A valine on a strand of the bacterial D,D-heptose 1,7-bisphosphate phosphatase lies at the center of this site, offering backbone hydrogen bonds and a nonpolar side chain between a proline-rich loop and a helix. The binder is a 67-residue miniprotein. All structures and all shifts in binding described here come from computation, with no measurement to confirm them.

Target: MSRRAVFLDRDGTLVHPRRYPSSADDLRLYEGIGPELCAVQQRGFLLVVITNQAGIARGLFTEEDLEAMNDHLRAELARLSVRLDGIYHCPHHVDGVIPALSISCDCRKPAPGMLLCAASDLDIDLTESWFVGDILDDIEAGRRAGCRTVLVDLGTEPPPTKPERMPHYVARDTVRALHVIQAIETREQVPDPDYRPSGWSGTRGEPVR

Starting binder: MSIETLLRWIEYVVVAPEDELEDGRVIPFIQKIGENRYRVQFVNEEGESEVEEMDKDELLELLKRAR

Backbone model:
């Protein structure tokens, strides 16, 4: 039986966003997410972090720095009884300063490569999985991988311009995004994001005239 | 959730505001279901849910009363 996951962005989703965080002190978990992550994990979901870390290609910090930050993140979550099943990062950026990392790749979001890698490594059924993130690049990566998606609205994202960037759900913060997942798992009354009433002809947000 | 955020997204997707009303109910989901029609789910303090349909003016007035 393939497993299911909640994929999570790090910055802006698990921790307060910062410009190129490079030390453990830069990682501050959002208040209130511990119990909700624990609840999702208790329902049998793996918890997997998917993060773009272009700071490595830009020479702002190293893989070793990132590993130390990951150790700190795992320790902070462990104090909340939350265990991450994986952390995947993309170190690349075409405008980087380190030649080996200044490339176009398949792993940097909005490409789905990190999700596909995690699914192979951990035996995850992506169609039974979720992506929670705060930018539309997260939503596109999740949708291209076959996940359901929740956007955490920090007020930064323009309207989506194509279906692959359209979230299934929008929540005001990660706690509420995790509530969406829990509501579906309990089979509460949850609106079908693809629902189209009689007389509705648009694919998305397009009113019937 | 702010009115601006709702107006930004409600045309495209299900919005999960979880705003709390003065009477203790919470709004877990709002979805546009047609021309000037919105489905609002409410959950009371005991976890019981109900659904109402309303127009945009009614929706905005409801959300102005939320915390």
């Amino acid at each position: 039986m393939s497993r299911r996951a909640v994929f999570l962005d790090r910055d802006g989703t698990l921790v307060h966003p910062r410009r190129y965080p490079s030390s453990a002190d830069d990682l501050r978990l959002y208040e209130g997410i511990g119990p909700e992550l624990c609840a999702v994990q208790q329902r049998g979901f793996l918890l997997v972090v998917i993060t773009n870390q272009a700071g490595i290609a830009r020479g702002l910090f190293t893989e070793e720095d990132l590993e130390a930050m990951n150790d700190h993140l795992r320790a902070e979550l462990a104090r909340l009884s939350v265990r991450l099943d994986g952390i995947y990062h993309c170190p690349h950026h075409v405008d980087g300063v380190i030649p080996a990392l200044s490339i176009s790749c398949d792993c940097r979001k909005p490409a789905p490569g990190m999700l596909l890698c995690a699914a192979s490594d951990l035996d995850i059924d992506l169609t039974e999985s979720w992506f929670v993130g705060d930018i539309l690049d997260d939503i596109e990566a999740g949708r291209r991988a076959g996940c359901r998606t929740v956007l955490v609205d920090l007020g930064t994202e323009p309207p989506p311009t194509k279906p692959e960037r359209m979230p299934h759900y929008v929540a005001r913060d990660t706690v509420r995004a995790l509530h969406v997942i829990q509501a579906i798992e309990t089979r509460e009354q949850v609106p079908d994001p693809d629902y189209r009433p009689s007389g509705w002809s648009g694919t998305r947000g397009e009113p019937v005239r | 959730m702010s009115i601006e955020t709702l107006l930004r997204w409600i045309e495209y997707v299900v919005v999960a505001p979880e705003d709390e009303l003065e009477d203790g109910r919470v709004i877990p989901f709002i979805q546009k279901i047609g021309e000037n029609r919105y489905r609002v789910q409410f959950v009371n303090e005991e976890g019981e849910s109900e659904v109402e349909e309303m127009d945009k003016d009614e929706l905005l007035e409801l959300l102005k009363r939320a915390r």

Residues numbered up to 67 below are the binder's, and all higher numbers are the target's. Each design is made from, and compared with, the best so far, called the incumbent.

The first swap, E11D, shortens a loop glutamate whose backbone hydrogen-bonds to that of the target's Gly205. It is favored by the calculation and is kept. Asp11 only grazes Trp200, but the binder's Arg8 gains a salt bridge to Asp153 and Trp9 reaches Pro158 and Pro159, while Glu18 loses its salt bridge to Arg176. Any benefit is probably indirect, through the seating of the neighboring helix.

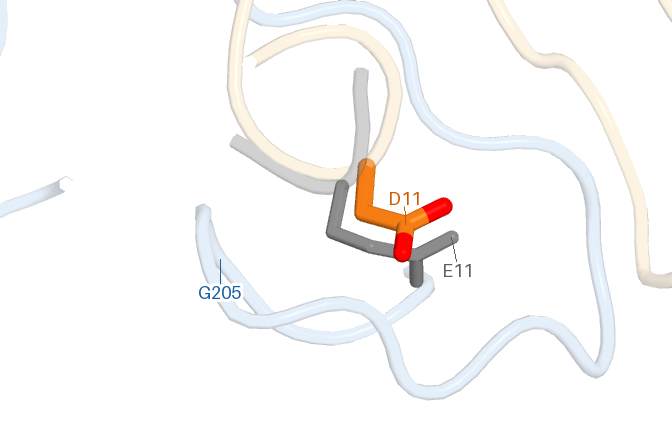
E11D beside the target's Gly205, with the old side chain gray, the new one orange and target residues blue. Throughout, dashed lines are the polar contacts of just the one model drawn; a bond that most other predictions lack is treated as absent in the text.

K32E reverses the charge of a strand lysine that rests against the target's Trp200. The design is predicted to bind much worse, and no reliable complex emerges. Lysine can offer an aromatic ring both its aliphatic chain and its positive charge, which glutamate presumably cannot match.

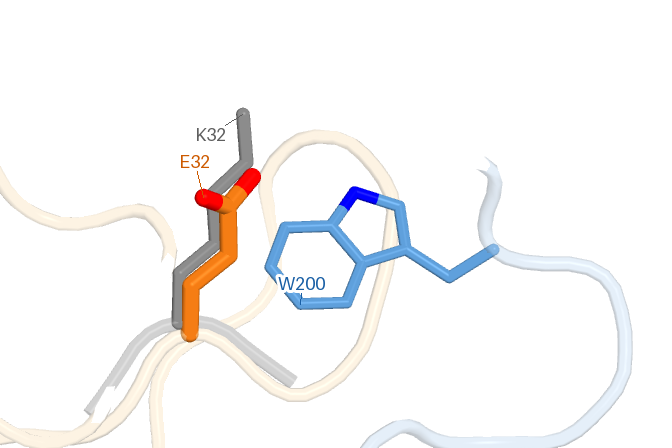
K32E, laid onto the earlier design's pose, with the target's Trp200.

F29I replaces a strand phenylalanine nestled among the target's Tyr169, Val180, Ala183, Ile184, Val190 and Pro191. The calculation strongly disfavors it, and the binder's placement becomes uncertain. Isoleucine is also hydrophobic, but is probably too short and differently shaped to cover this patch as a ring does.

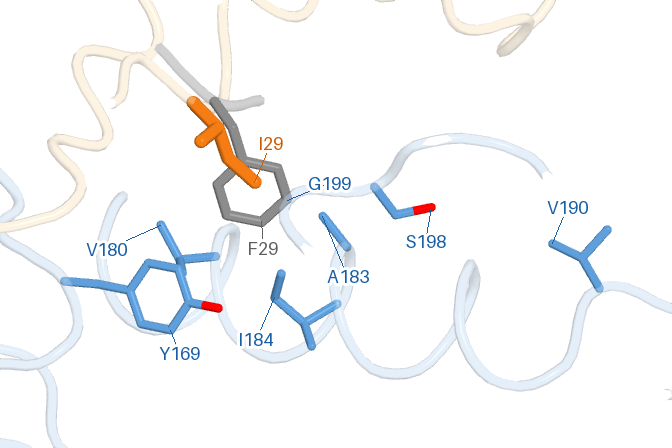
F29I with target residues including Tyr169, Val180, Ala183, Ile184 and Val190.

Y12P puts proline in place of a loop tyrosine lying on the target's Pro159 and Met166. This is predicted to be severely damaging. No dependable pose is found, perhaps because the swap both removes aromatic packing and constrains the backbone.

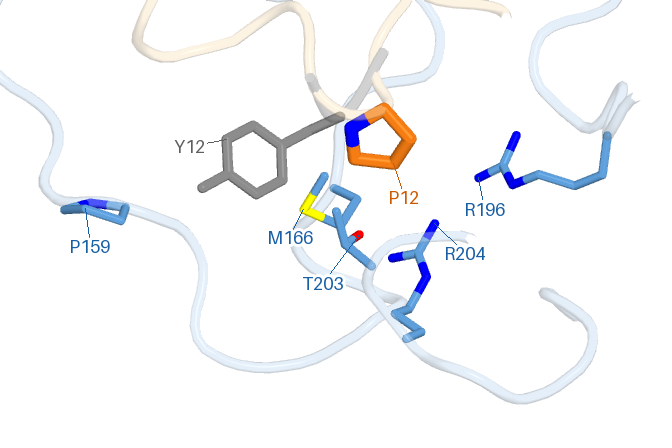
Y12P with target residues including Pro159 and Met166.

P17V alters a loop proline that only brushes the target's Arg172 and Arg176. The design is predicted to bind better and becomes the incumbent. Val17 touches those arginines just as lightly, but Ala16 now packs against Ala171 and Trp9 against Asp153 and Glu157, while Phe29 leaves Tyr169. Releasing the proline's constraint may let the adjacent strand settle.

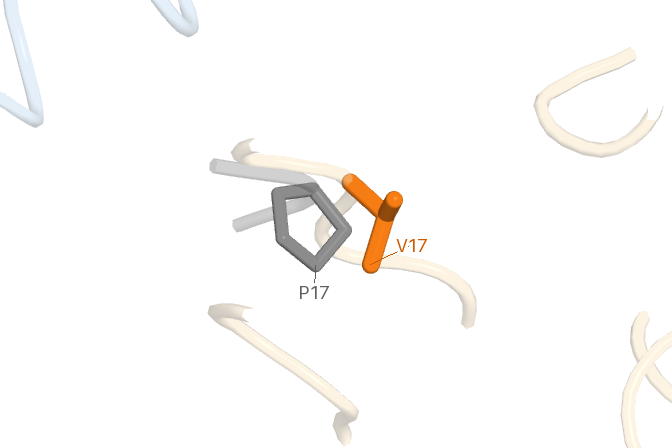
P17V, with no target residue near enough to be drawn.

D11Q exchanges the aspartate, now in faint contact with the target's Thr203 and Arg204, for a longer, neutral amide. It is heavily disfavored by the calculation. Gln11 finds no lasting partner, and the binder's Thr5 and Arg8 lose their bonds to Asp153, although Val13 gains packing on Met166 and Pro167. The contacts at position 11 itself do not explain so large a drop.

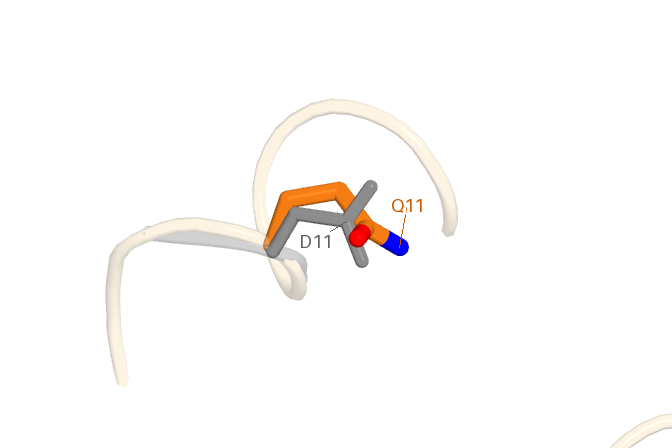
D11Q, with no target residue within drawing range.

Y12W enlarges the ring that sits on the target's Pro159 and Met166. Binding is predicted to be worse. Trp12 keeps Pro159 but trades Met166 for Pro160, Gly205 and Glu206, and Trp9 loses Pro158 and Pro159. The larger ring may compete with its neighbor for the proline-rich loop.

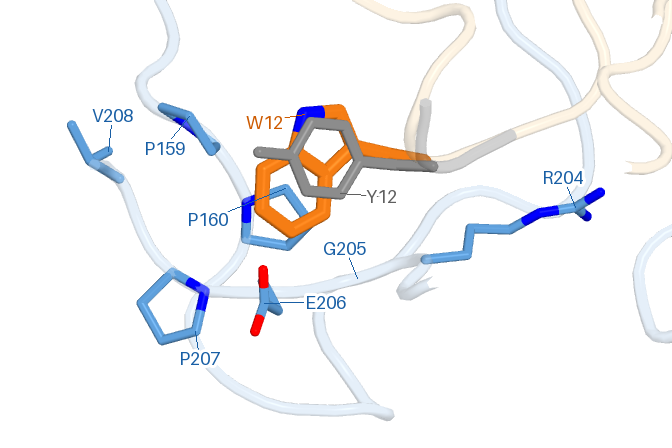
Y12W with target residues including Pro159, Pro160, Gly205 and Glu206.

R8N substitutes the helix arginine that packs against the target's Asp153 and forms a salt bridge with it. The swap is predicted to be damaging. Asn8 scarcely reaches Asp153 or Pro159, and Trp9 also loses its hydrogen bond and packing with Asp153. Arginine's length and charge seem to help hold the helix against this carboxylate.

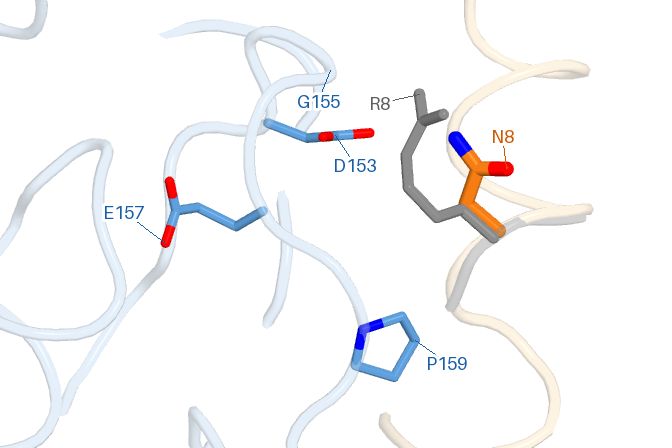
R8N with the target's Asp153, Gly155, Glu157 and Pro159.

Q31R lengthens and charges a strand glutamine that skims the target's Pro191, Asp192, Tyr195 and Arg204. The calculation disfavors it. Arg31 makes only glancing contact with Pro193 and Tyr195 and forms no salt bridge with Asp192, so it may add bulk and charge without a partner to compensate.

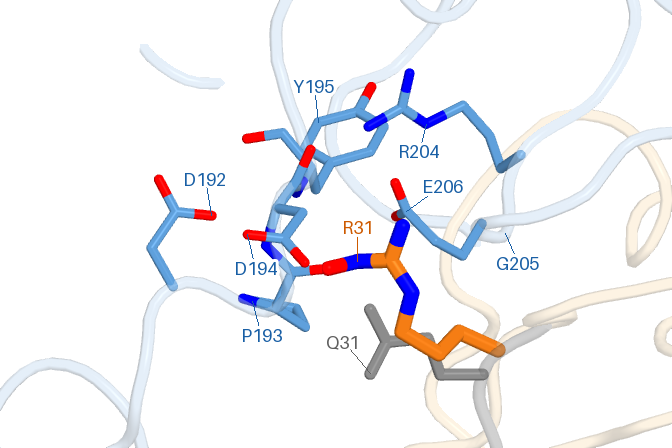
Q31R with target residues including Asp192, Pro193, Tyr195 and Arg204.

V13F introduces a ring at a loop valine packed against the target's His168, Tyr169 and Val170. The design is predicted to bind far worse. Phe13 stays on Val170 and spreads onto Pro160, Met166 and Pro167, while Trp9 loses Pro158 and Pro167 and Tyr12 loses Met166. The ring appears to take surface its neighbors were already using.

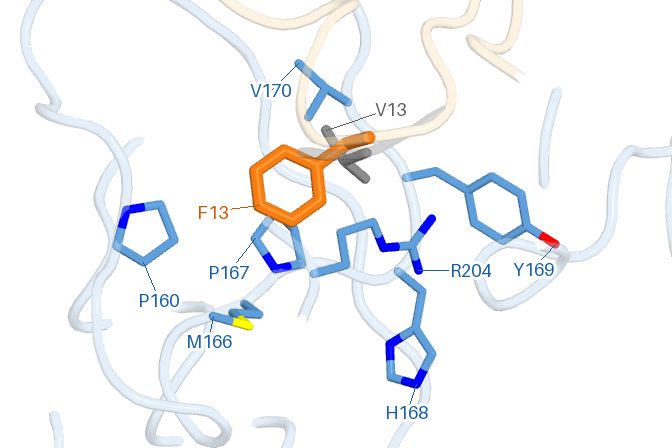
V13F with target residues including Pro160, Met166, Pro167 and Val170.

W9I changes the helix tryptophan that lies among the target's Leu151, the stretch from Glu157 to Pro160, Pro167 and Val170, and hydrogen-bonds to Asp153. It is predicted to be highly damaging, and the model yields no trustworthy complex. Isoleucine has neither the broad face nor the ring NH of an indole, and probably leaves this pocket underfilled.

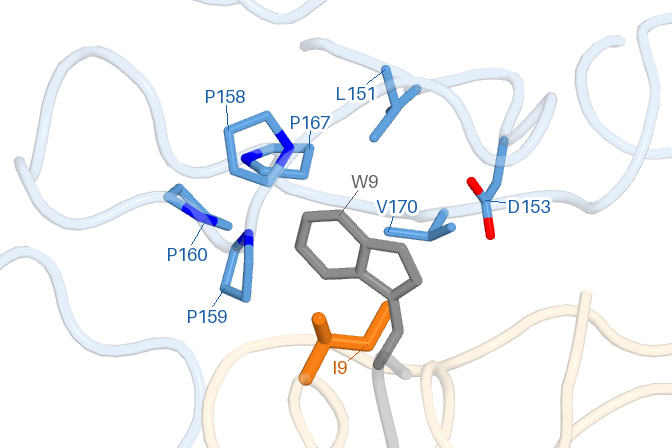
W9I with target residues including Leu151, Asp153, Pro160, Pro167 and Val170.

P28Q replaces a strand proline that has no persistent contact with the target. The swap is predicted to be advantageous and is carried forward. Gln28 just reaches Glu188 and Asp19 recovers a salt bridge to Arg172, while Thr5 loses its hydrogen bond to Asp153 and Phe29 slips off Val180. These mixed changes explain little, but glutamine restores a backbone NH and may suit a strand better.

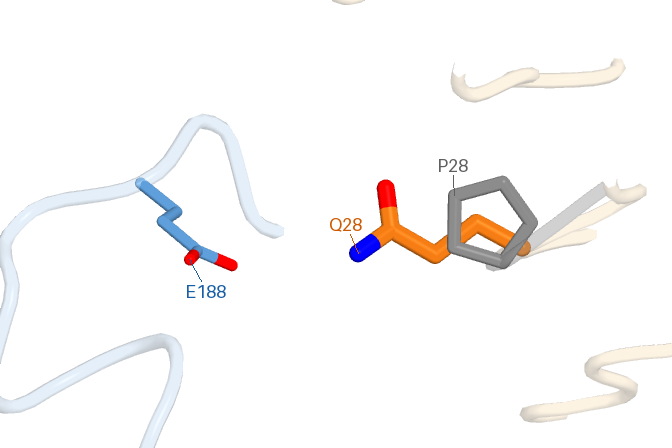
P28Q with the target's Glu188.

D11F places an aromatic side chain at the aspartate, whose backbone in this incumbent bonds to the target's Gly205. The calculation disfavors it by a wide margin. Phe11 makes no stable contact, Val13 loses Tyr169, and Lys32 loses a backbone hydrogen bond to Arg204. There seems to be no pocket here to receive a ring.

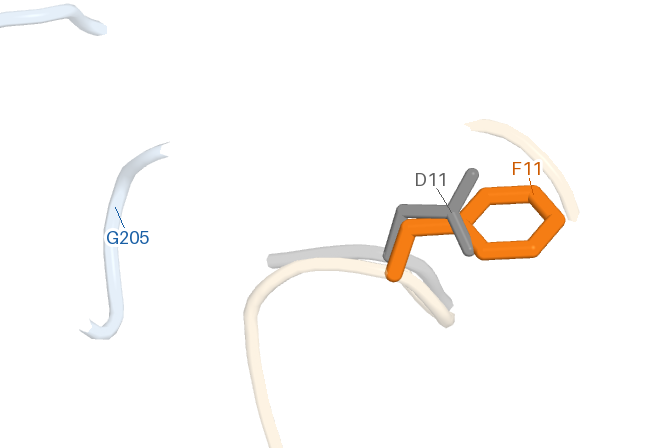
D11F with the target's Gly205.

V13A trims the valine, currently against the target's Pro167, Tyr169 and Val170. The design is favored by the calculation and takes over as incumbent. Ala13 retains Pro167 and Tyr169, Trp9 exchanges Pro158 and Pro159 for Leu136, Tyr12 gains Pro160, and Thr5 again bonds to Asp153. A smaller side chain plausibly gives the neighboring rings room to settle.

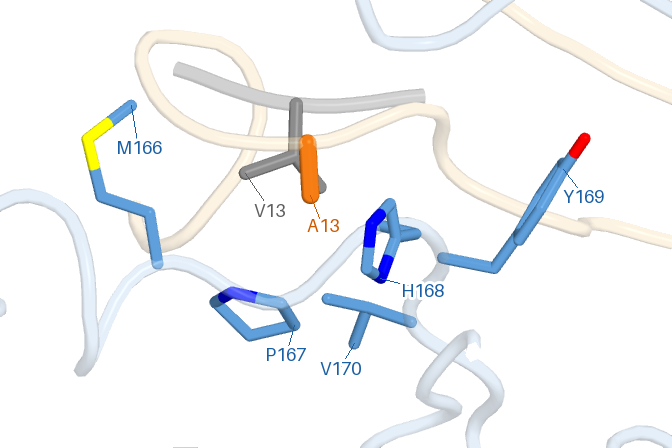
V13A with the target's Met166, Pro167, His168, Tyr169 and Val170.

D11Q is made again on this incumbent, where Asp11 has no consistent target contact. The swap is predicted to be tolerated, with about equal binding, and the incumbent stays. Gln11 also lacks a partner, and Thr5 and Arg8 again lose Asp153. Because the same losses accompanied a steep drop earlier, they cannot alone account for it, and the effect of glutamine seems to depend on the surrounding sequence.

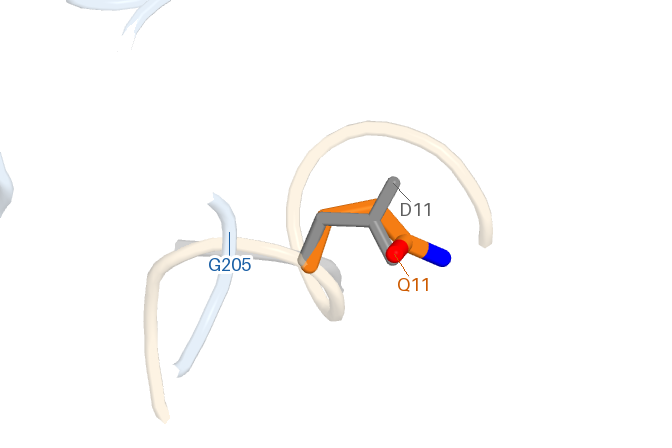
D11Q with the target's Gly205.

A13M extends the alanine that touches the target's Pro167 and Tyr169. Much worse binding is predicted. Met13 packs on Pro167 and Val170, but Trp9 loses Leu136 and Pro167, and Val14 loses its backbone hydrogen bond to His168. Like phenylalanine, methionine probably crowds the tryptophan, despite its flexibility.

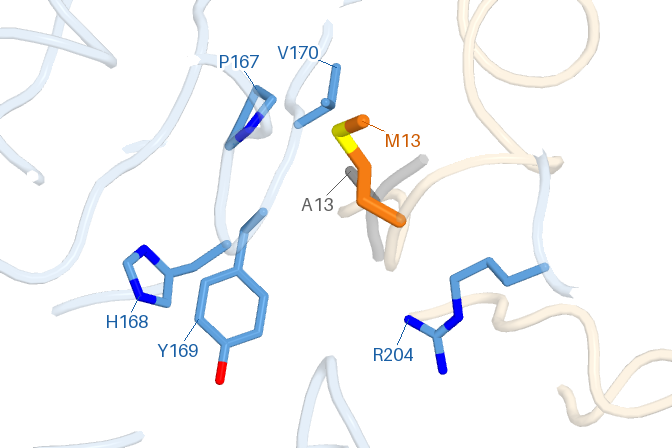
A13M with target residues including Pro167, His168, Tyr169 and Val170.

The best design overall carries E11D/V13A/P17V/P28Q. It is predicted to bind far better than the starting binder, and its interface is modelled with confidence.

Final binder: MSIETLLRWIDYAVVAVEDELEDGRVIQFIQKIGENRYRVQFVNEEGESEVEEMDKDELLELLKRAR

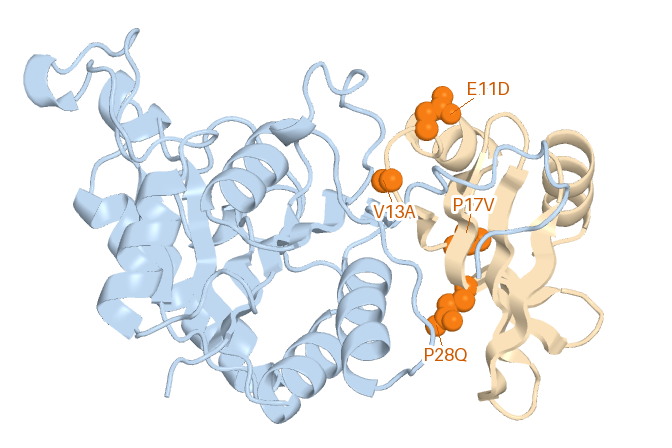
The final complex, with the target pale blue, the binder pale orange and the side chains that differ from the start as orange spheres.

The predictions favor a binder built around aromatic anchors: Trp9 in the pocket lined by the target's Leu151, Pro160, Pro167 and Val170, Tyr12 on Pro159 and Met166, and Phe29 against Ala183, Val190 and Pro191. They prefer arginine at position 8 for Asp153, glutamine over arginine at 31, and lysine over glutamate at 32, although Lys32 is not among the final contacts. In the final model, the backbones of Val14 and Ala16 pair with the target's strand at Val170, and Glu18 and Asp19 form salt bridges with Arg176 and Arg172, but none of these binder positions is tested by a swap.

Around the anchors, the calculation favors a small residue at 13, valine and glutamine over proline at 17 and 28, and aspartate as the most dependable choice at 11. It argues against aliphatic replacements for the rings at 9 and 29, proline or tryptophan at 12, phenylalanine at 11, and bulk at 13, where new contacts come at the neighbors' expense.